# A minibinder interface with the kinase RsbW

## The starting interface

The starting design is a helical, 68-residue minibinder that lays its second and third helices against the serine/threonine-protein kinase RsbW from Rikenellaceae.

Target sequence: MKIYKFESDPIILNDIEEIVVHFIKENDIPKALRYKIIVSSLEAITNSIYHGNCCNVQKKVQFGLERRSDRVVVIVEDEGDGFDYAKLPDPTTPDNIENPDGRGVFLMMKLSDYIEFNKKGNRVQLYFNI

Starting binder sequence: DYFKLLEKAKEFEKKMKKLVKNLGGNLRVKLAVKKFQFVIKLFKEGEISEEEFQELLELFKKRFEKFQ

Modelled complex:
């Protein structure tokens, strides 16, 4: 898996599209997955910058991409204290979906085929079936 | 059709940008604008179908309502 490390600065979002486009070309990923990977990754990365690391440039965000035989895996990890994702109510409820202070979990779930968080809640893994 | 959908998206982007300005450059809203700009770019480049883009536009509009 190729891992990129960034400072927790919103400016780094400009690099994400380029990284994903390059990955898709090198790994022959179906073009239909491109926007799903980019948008989900943007949601995860902004979550890590804003909620995880609280825009502390001393704290890094790691962004990983990998093609497996039948899927793409995206990993985003921050250096924050983590969030208890087990306490999230049903993400399809209006009050819990798209909260302005929210973590973008609905979009990540909508666009990916599978999502999982580590126990600490500072790493998300997104899966996209090929 | 493509041009009508793109016009609607650009009008919505202007509303989001106004909200950023009115809220003194609120970071959450700035990040939302930046993410939506990437989605528009992907649509203009043919990466997202009209149907898929219409779904994304509606999701961003629901998020925007939560800012107000």

In binder helix 2, K35 forms a salt bridge with target E43 and a hydrogen bond with target T46, flanked by the binder's hydrophobic L27, L31, F38 and L42. The following loop meets target R34 and Y35, and helix 3 runs from target Y35 past F106 to E98 and P100.

All structures, and all gains, losses and unchanged outcomes, are estimated by computation rather than measured. Each variant is made from and compared with the current lead, initially the starting design. Mutated positions always belong to the binder.

## Helix 2 and the adjoining face of helix 3

Mutating R to Y at position 28 and F to Q at position 67 leaves predicted affinity about the same. The tyrosine still rests against target Y50 but cannot keep the salt bridge with target D101, and the glutamine only grazes target P100, where the phenylalanine sat. Neither original interaction appears essential, and the starting design remains the current lead.

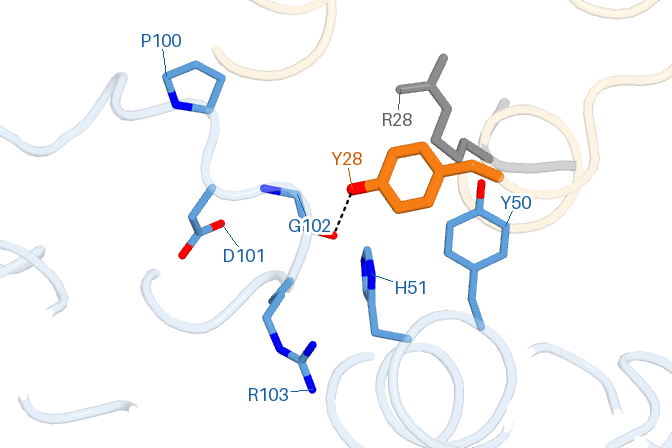
R to Y at position 28, with the old side chain in gray, the new one in orange, and target residues including Y50 and D101 in blue. Dashes in these pictures mark polar contacts in a single prediction; the text goes by what most predictions agree on, which may be fewer bonds.

A variant combining K to Q at position 34, F to Y at position 38 and L to W at position 59 is predicted to bind worse. The tyrosine hydrogen-bonds to target E17 and the tryptophan reaches target I97, but position 34 lets go of target L13 and N14. The binder also shifts, separating its R28, L31 and K35 from target Y50, P10 and L42, respectively. The larger side chains may gain their contacts by unseating helix 2.

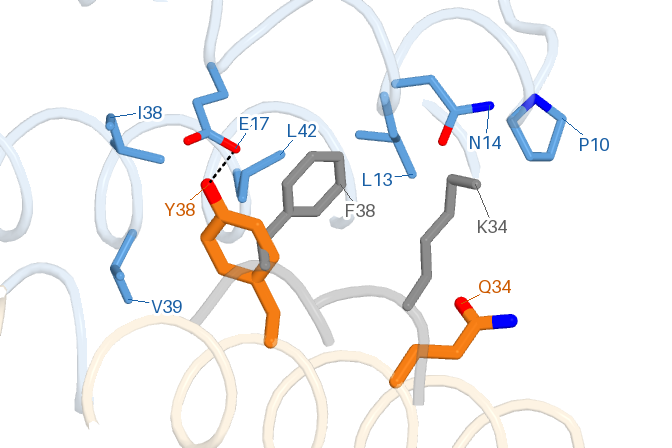
F to Y at position 38 and K to Q at position 34, near target L13, N14, E17 and L42.

On its own, K to Q at position 35 is expected to reduce affinity. Lysine lies along target L42 and bonds to target E43 and T46, whereas the shorter, neutral glutamine hardly reaches them. Losing this combination of reach and charge is the likely cost.

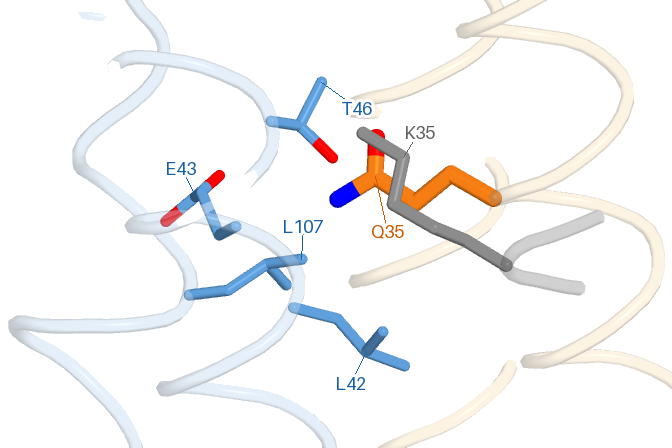
K to Q at position 35, with target L42, E43, T46 and L107.

Predicted affinity decreases sharply with L to M at position 27, K to P at position 34 and L to A at position 56. The variant cannot be placed reliably, so the fate of the old contacts, including those of binder L27 with target Y50 and C55, is unknown. Proline lacks the backbone hydrogen needed within a helix and is a plausible cause, though it is not tested alone.

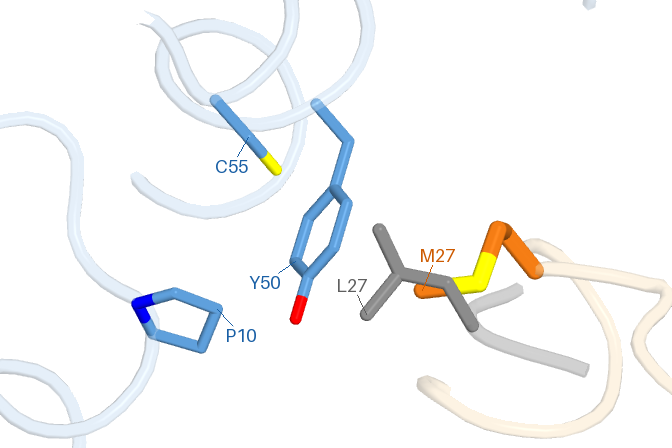
L to M at position 27, beside target P10, Y50 and C55.

Changing R to E at position 63 is predicted to diminish binding. Arginine forms salt bridges with target E43 and E98, while glutamate finds no lasting partner. The hydrogen bond from binder K35 to target T46 also disappears. This acidic part of the target probably repels the new negative charge.

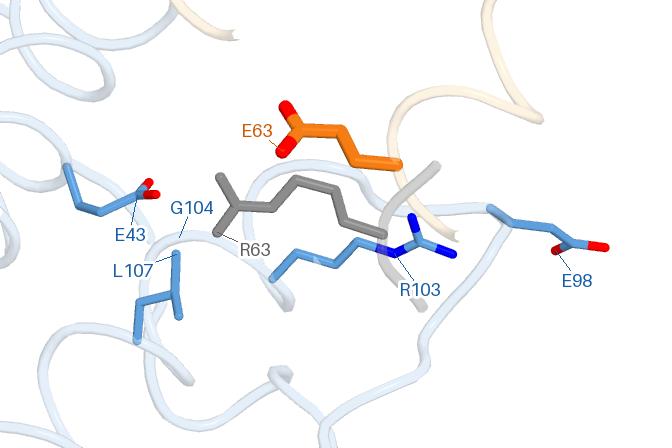
R to E at position 63, with target E43, E98 and R103.

The combination of F to P at position 38, K to I at position 41 and E to F at position 45 is predicted to bind far worse. No dependable bound structure emerges. Proline may distort helix 2 where phenylalanine covered target L13, E17 and L42, and isoleucine cannot reproduce the lysine's salt bridge with target E17.

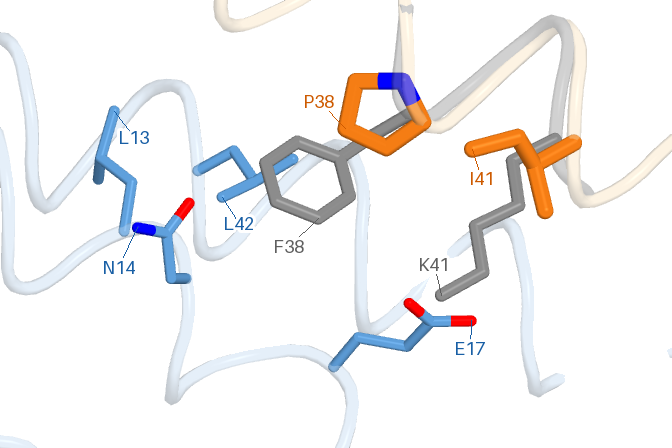
F to P at position 38 and K to I at position 41, overlaid on the earlier design's pose near target L13, E17 and L42.

Together, E to Y at position 52, L to F at position 56 and F to W at position 60 are expected to reduce affinity. Of the original residues, only binder E52 engages the target firmly, hydrogen-bonding to target Y35. The added aromatic bulk may crowd helix 3, but the variant's placement is too uncertain to show this.

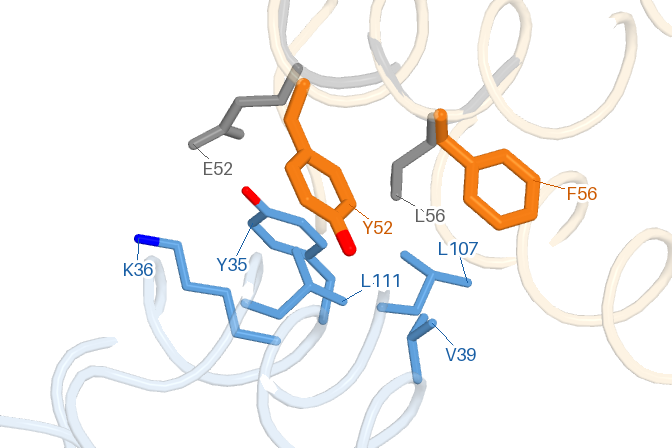
E to Y at position 52 and L to F at position 56, overlaid on the earlier design's pose near target Y35, L107 and L111.

Predicted affinity is essentially unchanged by L to V at position 27. Valine meets target Y50 and C55 as leucine does, suggesting that this edge of the site accepts a smaller hydrophobic group. The mutation is not carried forward.

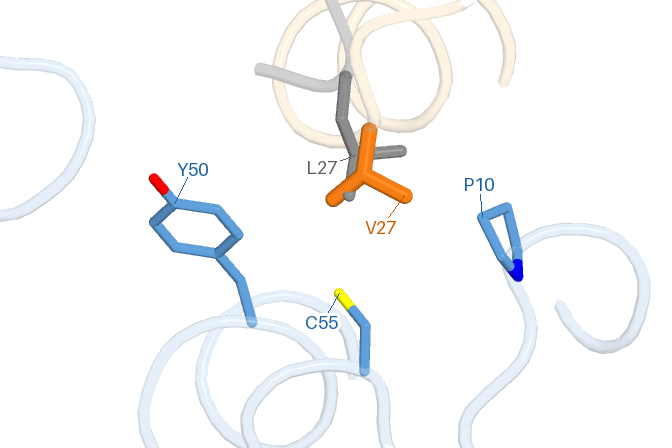
L to V at position 27, beside target P10, Y50 and C55.

## The surfaces around target Y35 and E43

With K to L at position 34 and L to I at position 42, the binder is predicted to bind worse. Position 34 loses target L13 and N14, and position 42 withdraws from target Y35 and I38, only brushing target E17. Leucine cannot supply the lysine's hydrogen bond, and isoleucine branches closer to the backbone than leucine, so either change could be responsible.

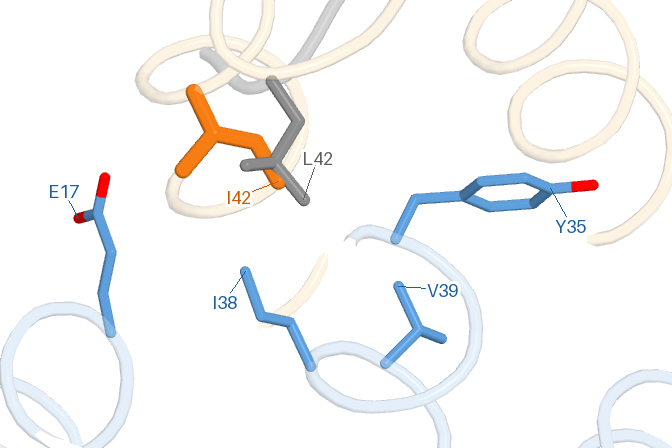
L to I at position 42, among target E17, Y35, I38 and V39.

Pairing E to K at position 52 with K to R at position 66 decreases predicted affinity. Position 52 loses its hydrogen bond to target Y35. Position 66 gives up a hydrogen bond to the backbone of target P94 and its contact with target P100, retaining only a light touch on target E98. Helix 3 thus appears to loosen at both ends.

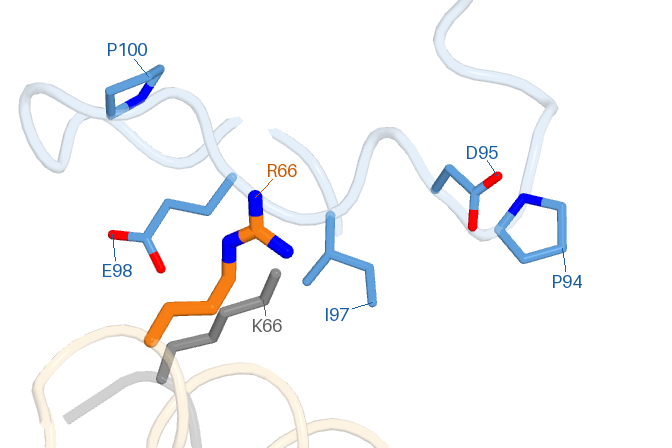
K to R at position 66, with target P94, E98 and P100.

Mutating K to E at position 30 and E to M at position 52 is predicted to boost binding. Methionine forgoes the hydrogen bond to target Y35 but lies against that residue and target K110, while binder L59 gains contact with target L107. A flexible nonpolar chain plausibly suits this patch. Position 30 has no stable target contact before or after, although an indirect contribution cannot be excluded. Both mutations enter the current lead.

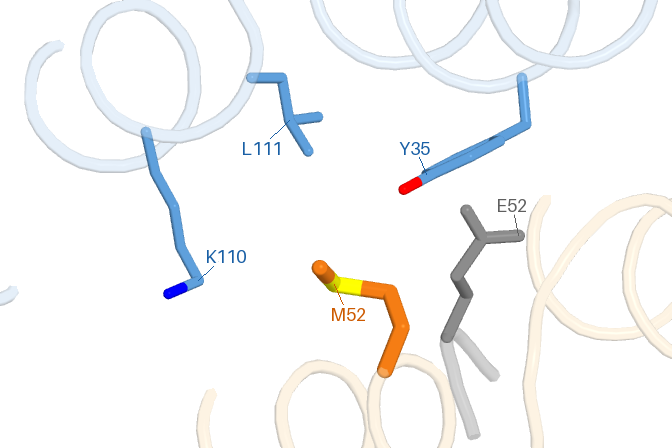
E to M at position 52, near target Y35, K110 and L111.

The exchange of K to R at position 35 is expected to reduce affinity greatly. Arginine keeps both the salt bridge with target E43 and the hydrogen bond with target T46, so these bonds alone are not enough. Although some new contacts form, binder L27, K34 and K41 lose their packing with target C55, L13 and E17, respectively. The broader guanidinium group may alter how helix 2 sits.

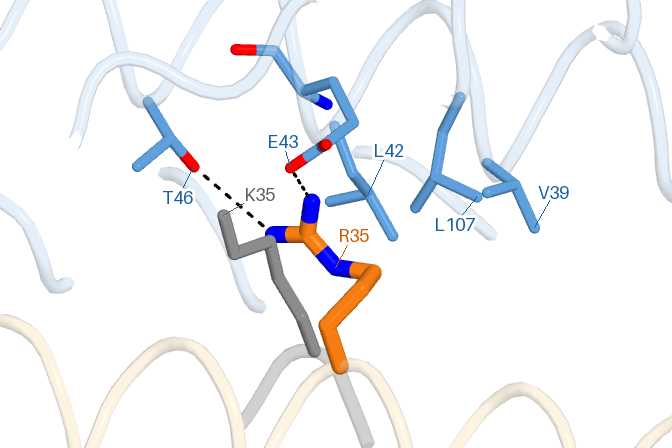
K to R at position 35, with target L42, E43, T46 and L107.

A variant with K to M at position 35 is predicted to bind much worse. Methionine resembles the lysine's nonpolar stem and still meets target L42 and E43, but it makes neither polar bond. It probably covers the target's carboxylate without balancing the charge.

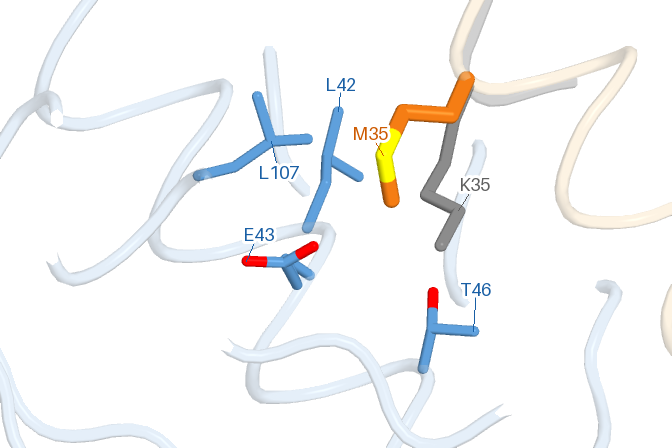
K to M at position 35, facing target L42, E43 and T46.

Predicted affinity decreases with L to A at position 42. Leucine nestles against target Y35 and I38, whereas alanine scarcely reaches the tyrosine. Binder K35 also loses its hold on target T46, suggesting that the leucine both fills a hydrophobic space and steadies the helix.

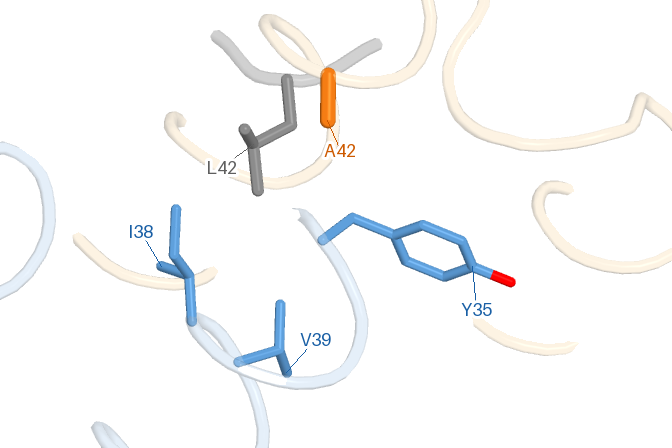
L to A at position 42, beside target Y35, I38 and V39.

Changing K to N at position 35 is predicted to diminish binding substantially. Asparagine hydrogen-bonds to target E43 and T46 but offers no salt bridge, and binder M52 parts from target K110. Taken with glutamine, arginine and methionine, this suggests that the site depends on lysine's charge and slender shape together.

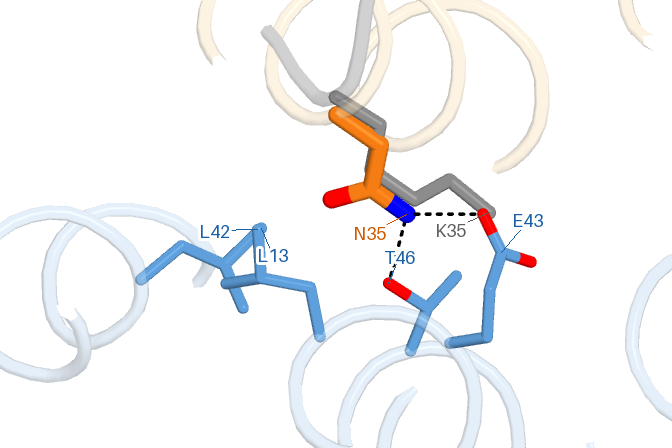
K to N at position 35, with target L13, L42, E43 and T46.

## The binder loop and its flanking helices

The combination of L to A at position 19, I to M at position 48 and E to N at position 58 is expected to enhance affinity. In the loop, methionine leans on target Y35 as isoleucine did, and the other two positions have no persistent target contact in either form. The contacts do not explain the gain. All three mutations are carried into the current lead.

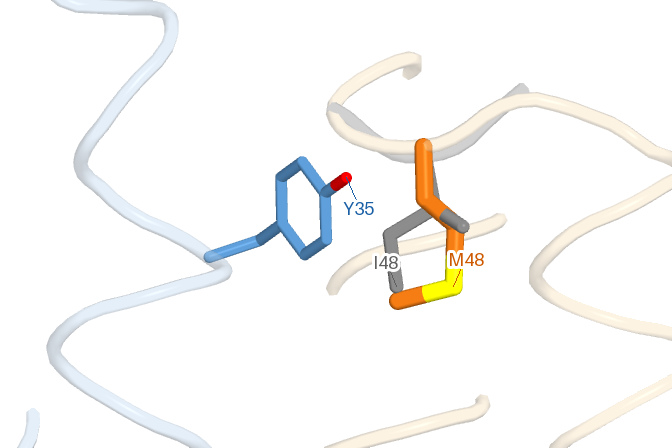
I to M at position 48, next to target Y35.

With L to R at position 59, predicted affinity decreases steeply. Leucine contacts target L107 in the current lead, while arginine turns to target P100 and F106 and hydrogen-bonds to the backbone of target I97. That bond probably fails to repay the cost of placing a charge in largely nonpolar surroundings.

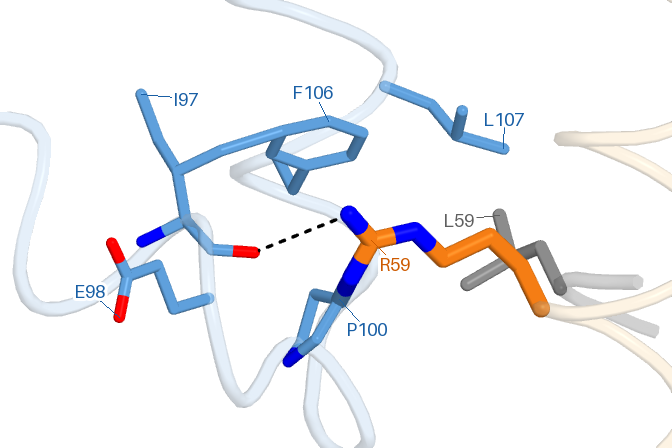
L to R at position 59, among target I97, P100, F106 and L107.

A variant with F to I at position 38 is predicted to bind better. Phenylalanine spans target L13, E17 and L42, whereas isoleucine retains only target L42, so added contact at this position is not the explanation. A compact aliphatic group may let helix 2 settle more comfortably than a ring does. This variant becomes the current lead.

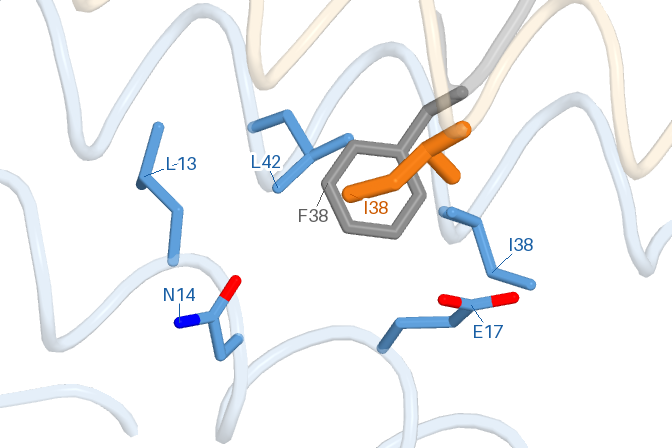
F to I at position 38, near target L13, E17, I38 and L42.

Mutating K to G at position 34 and M to E at position 52 is expected to reduce affinity severely. In the current lead, the lysine lies against target P10 and L13, and the methionine against target Y35, K110 and L111. The variant has no reliable placement. Glycine may weaken the helix while removing a side chain, and glutamate may suit the methionine's patch poorly, but the effects cannot be separated.

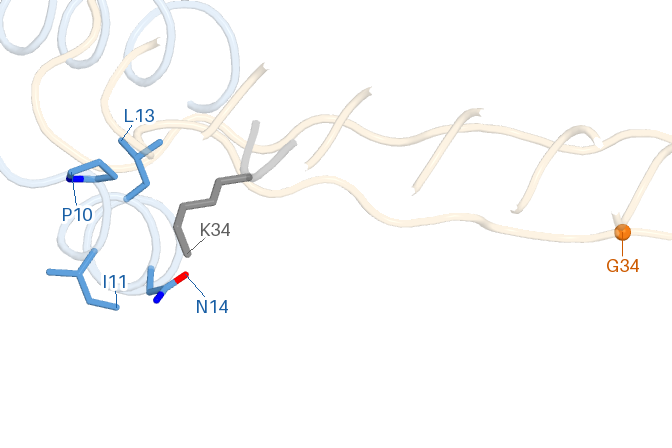
K to G at position 34, overlaid on the earlier design's pose near target P10, L13 and N14.

## The complete interface

The best design carries K to E at position 30, E to M at position 52, L to A at position 19, I to M at position 48, E to N at position 58 and F to I at position 38. It is predicted to bind far better than the starting design, and its interface is modelled with confidence.

Final binder sequence: DYFKLLEKAKEFEKKMKKAVKNLGGNLRVELAVKKFQIVIKLFKEGEMSEEMFQELLNLFKKRFEKFQ

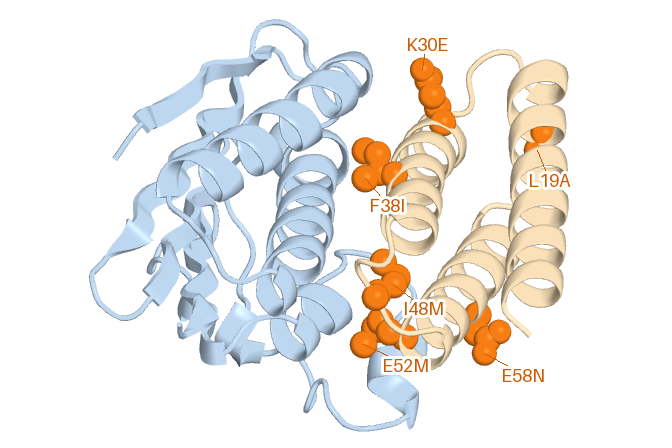
The final complex, with the target in pale blue, the binder in pale orange and the side chains that differ from the start as orange spheres.

The predictions favor a binder that meets target E43 with positive charge and surrounds that pairing with nonpolar side chains. Lysine at position 35 outperforms every replacement tried, including arginine, and arginine at position 63 is preferred to glutamate. Toward the edges, binder K41, E47 and E55 form modelled salt bridges with target E17, R34 and K110, though none is tested alone.

For the nonpolar contacts, the predictions favor isoleucine at position 38 against target L42, leucine at position 42 against target Y35 and I38, and leucine at position 59 against target L107. Methionines at positions 48 and 52 around target Y35, and lysine at position 34 beside target L13, are supported only by variants with several mutations. Position 27 accepts either leucine or valine.

The predictions argue against replacing binder K35, reversing the charge at position 63, shrinking position 42 or putting arginine at position 59. Combinations that place proline or glycine within helix 2, or larger aromatic groups along helix 3, are also predicted to bind worse.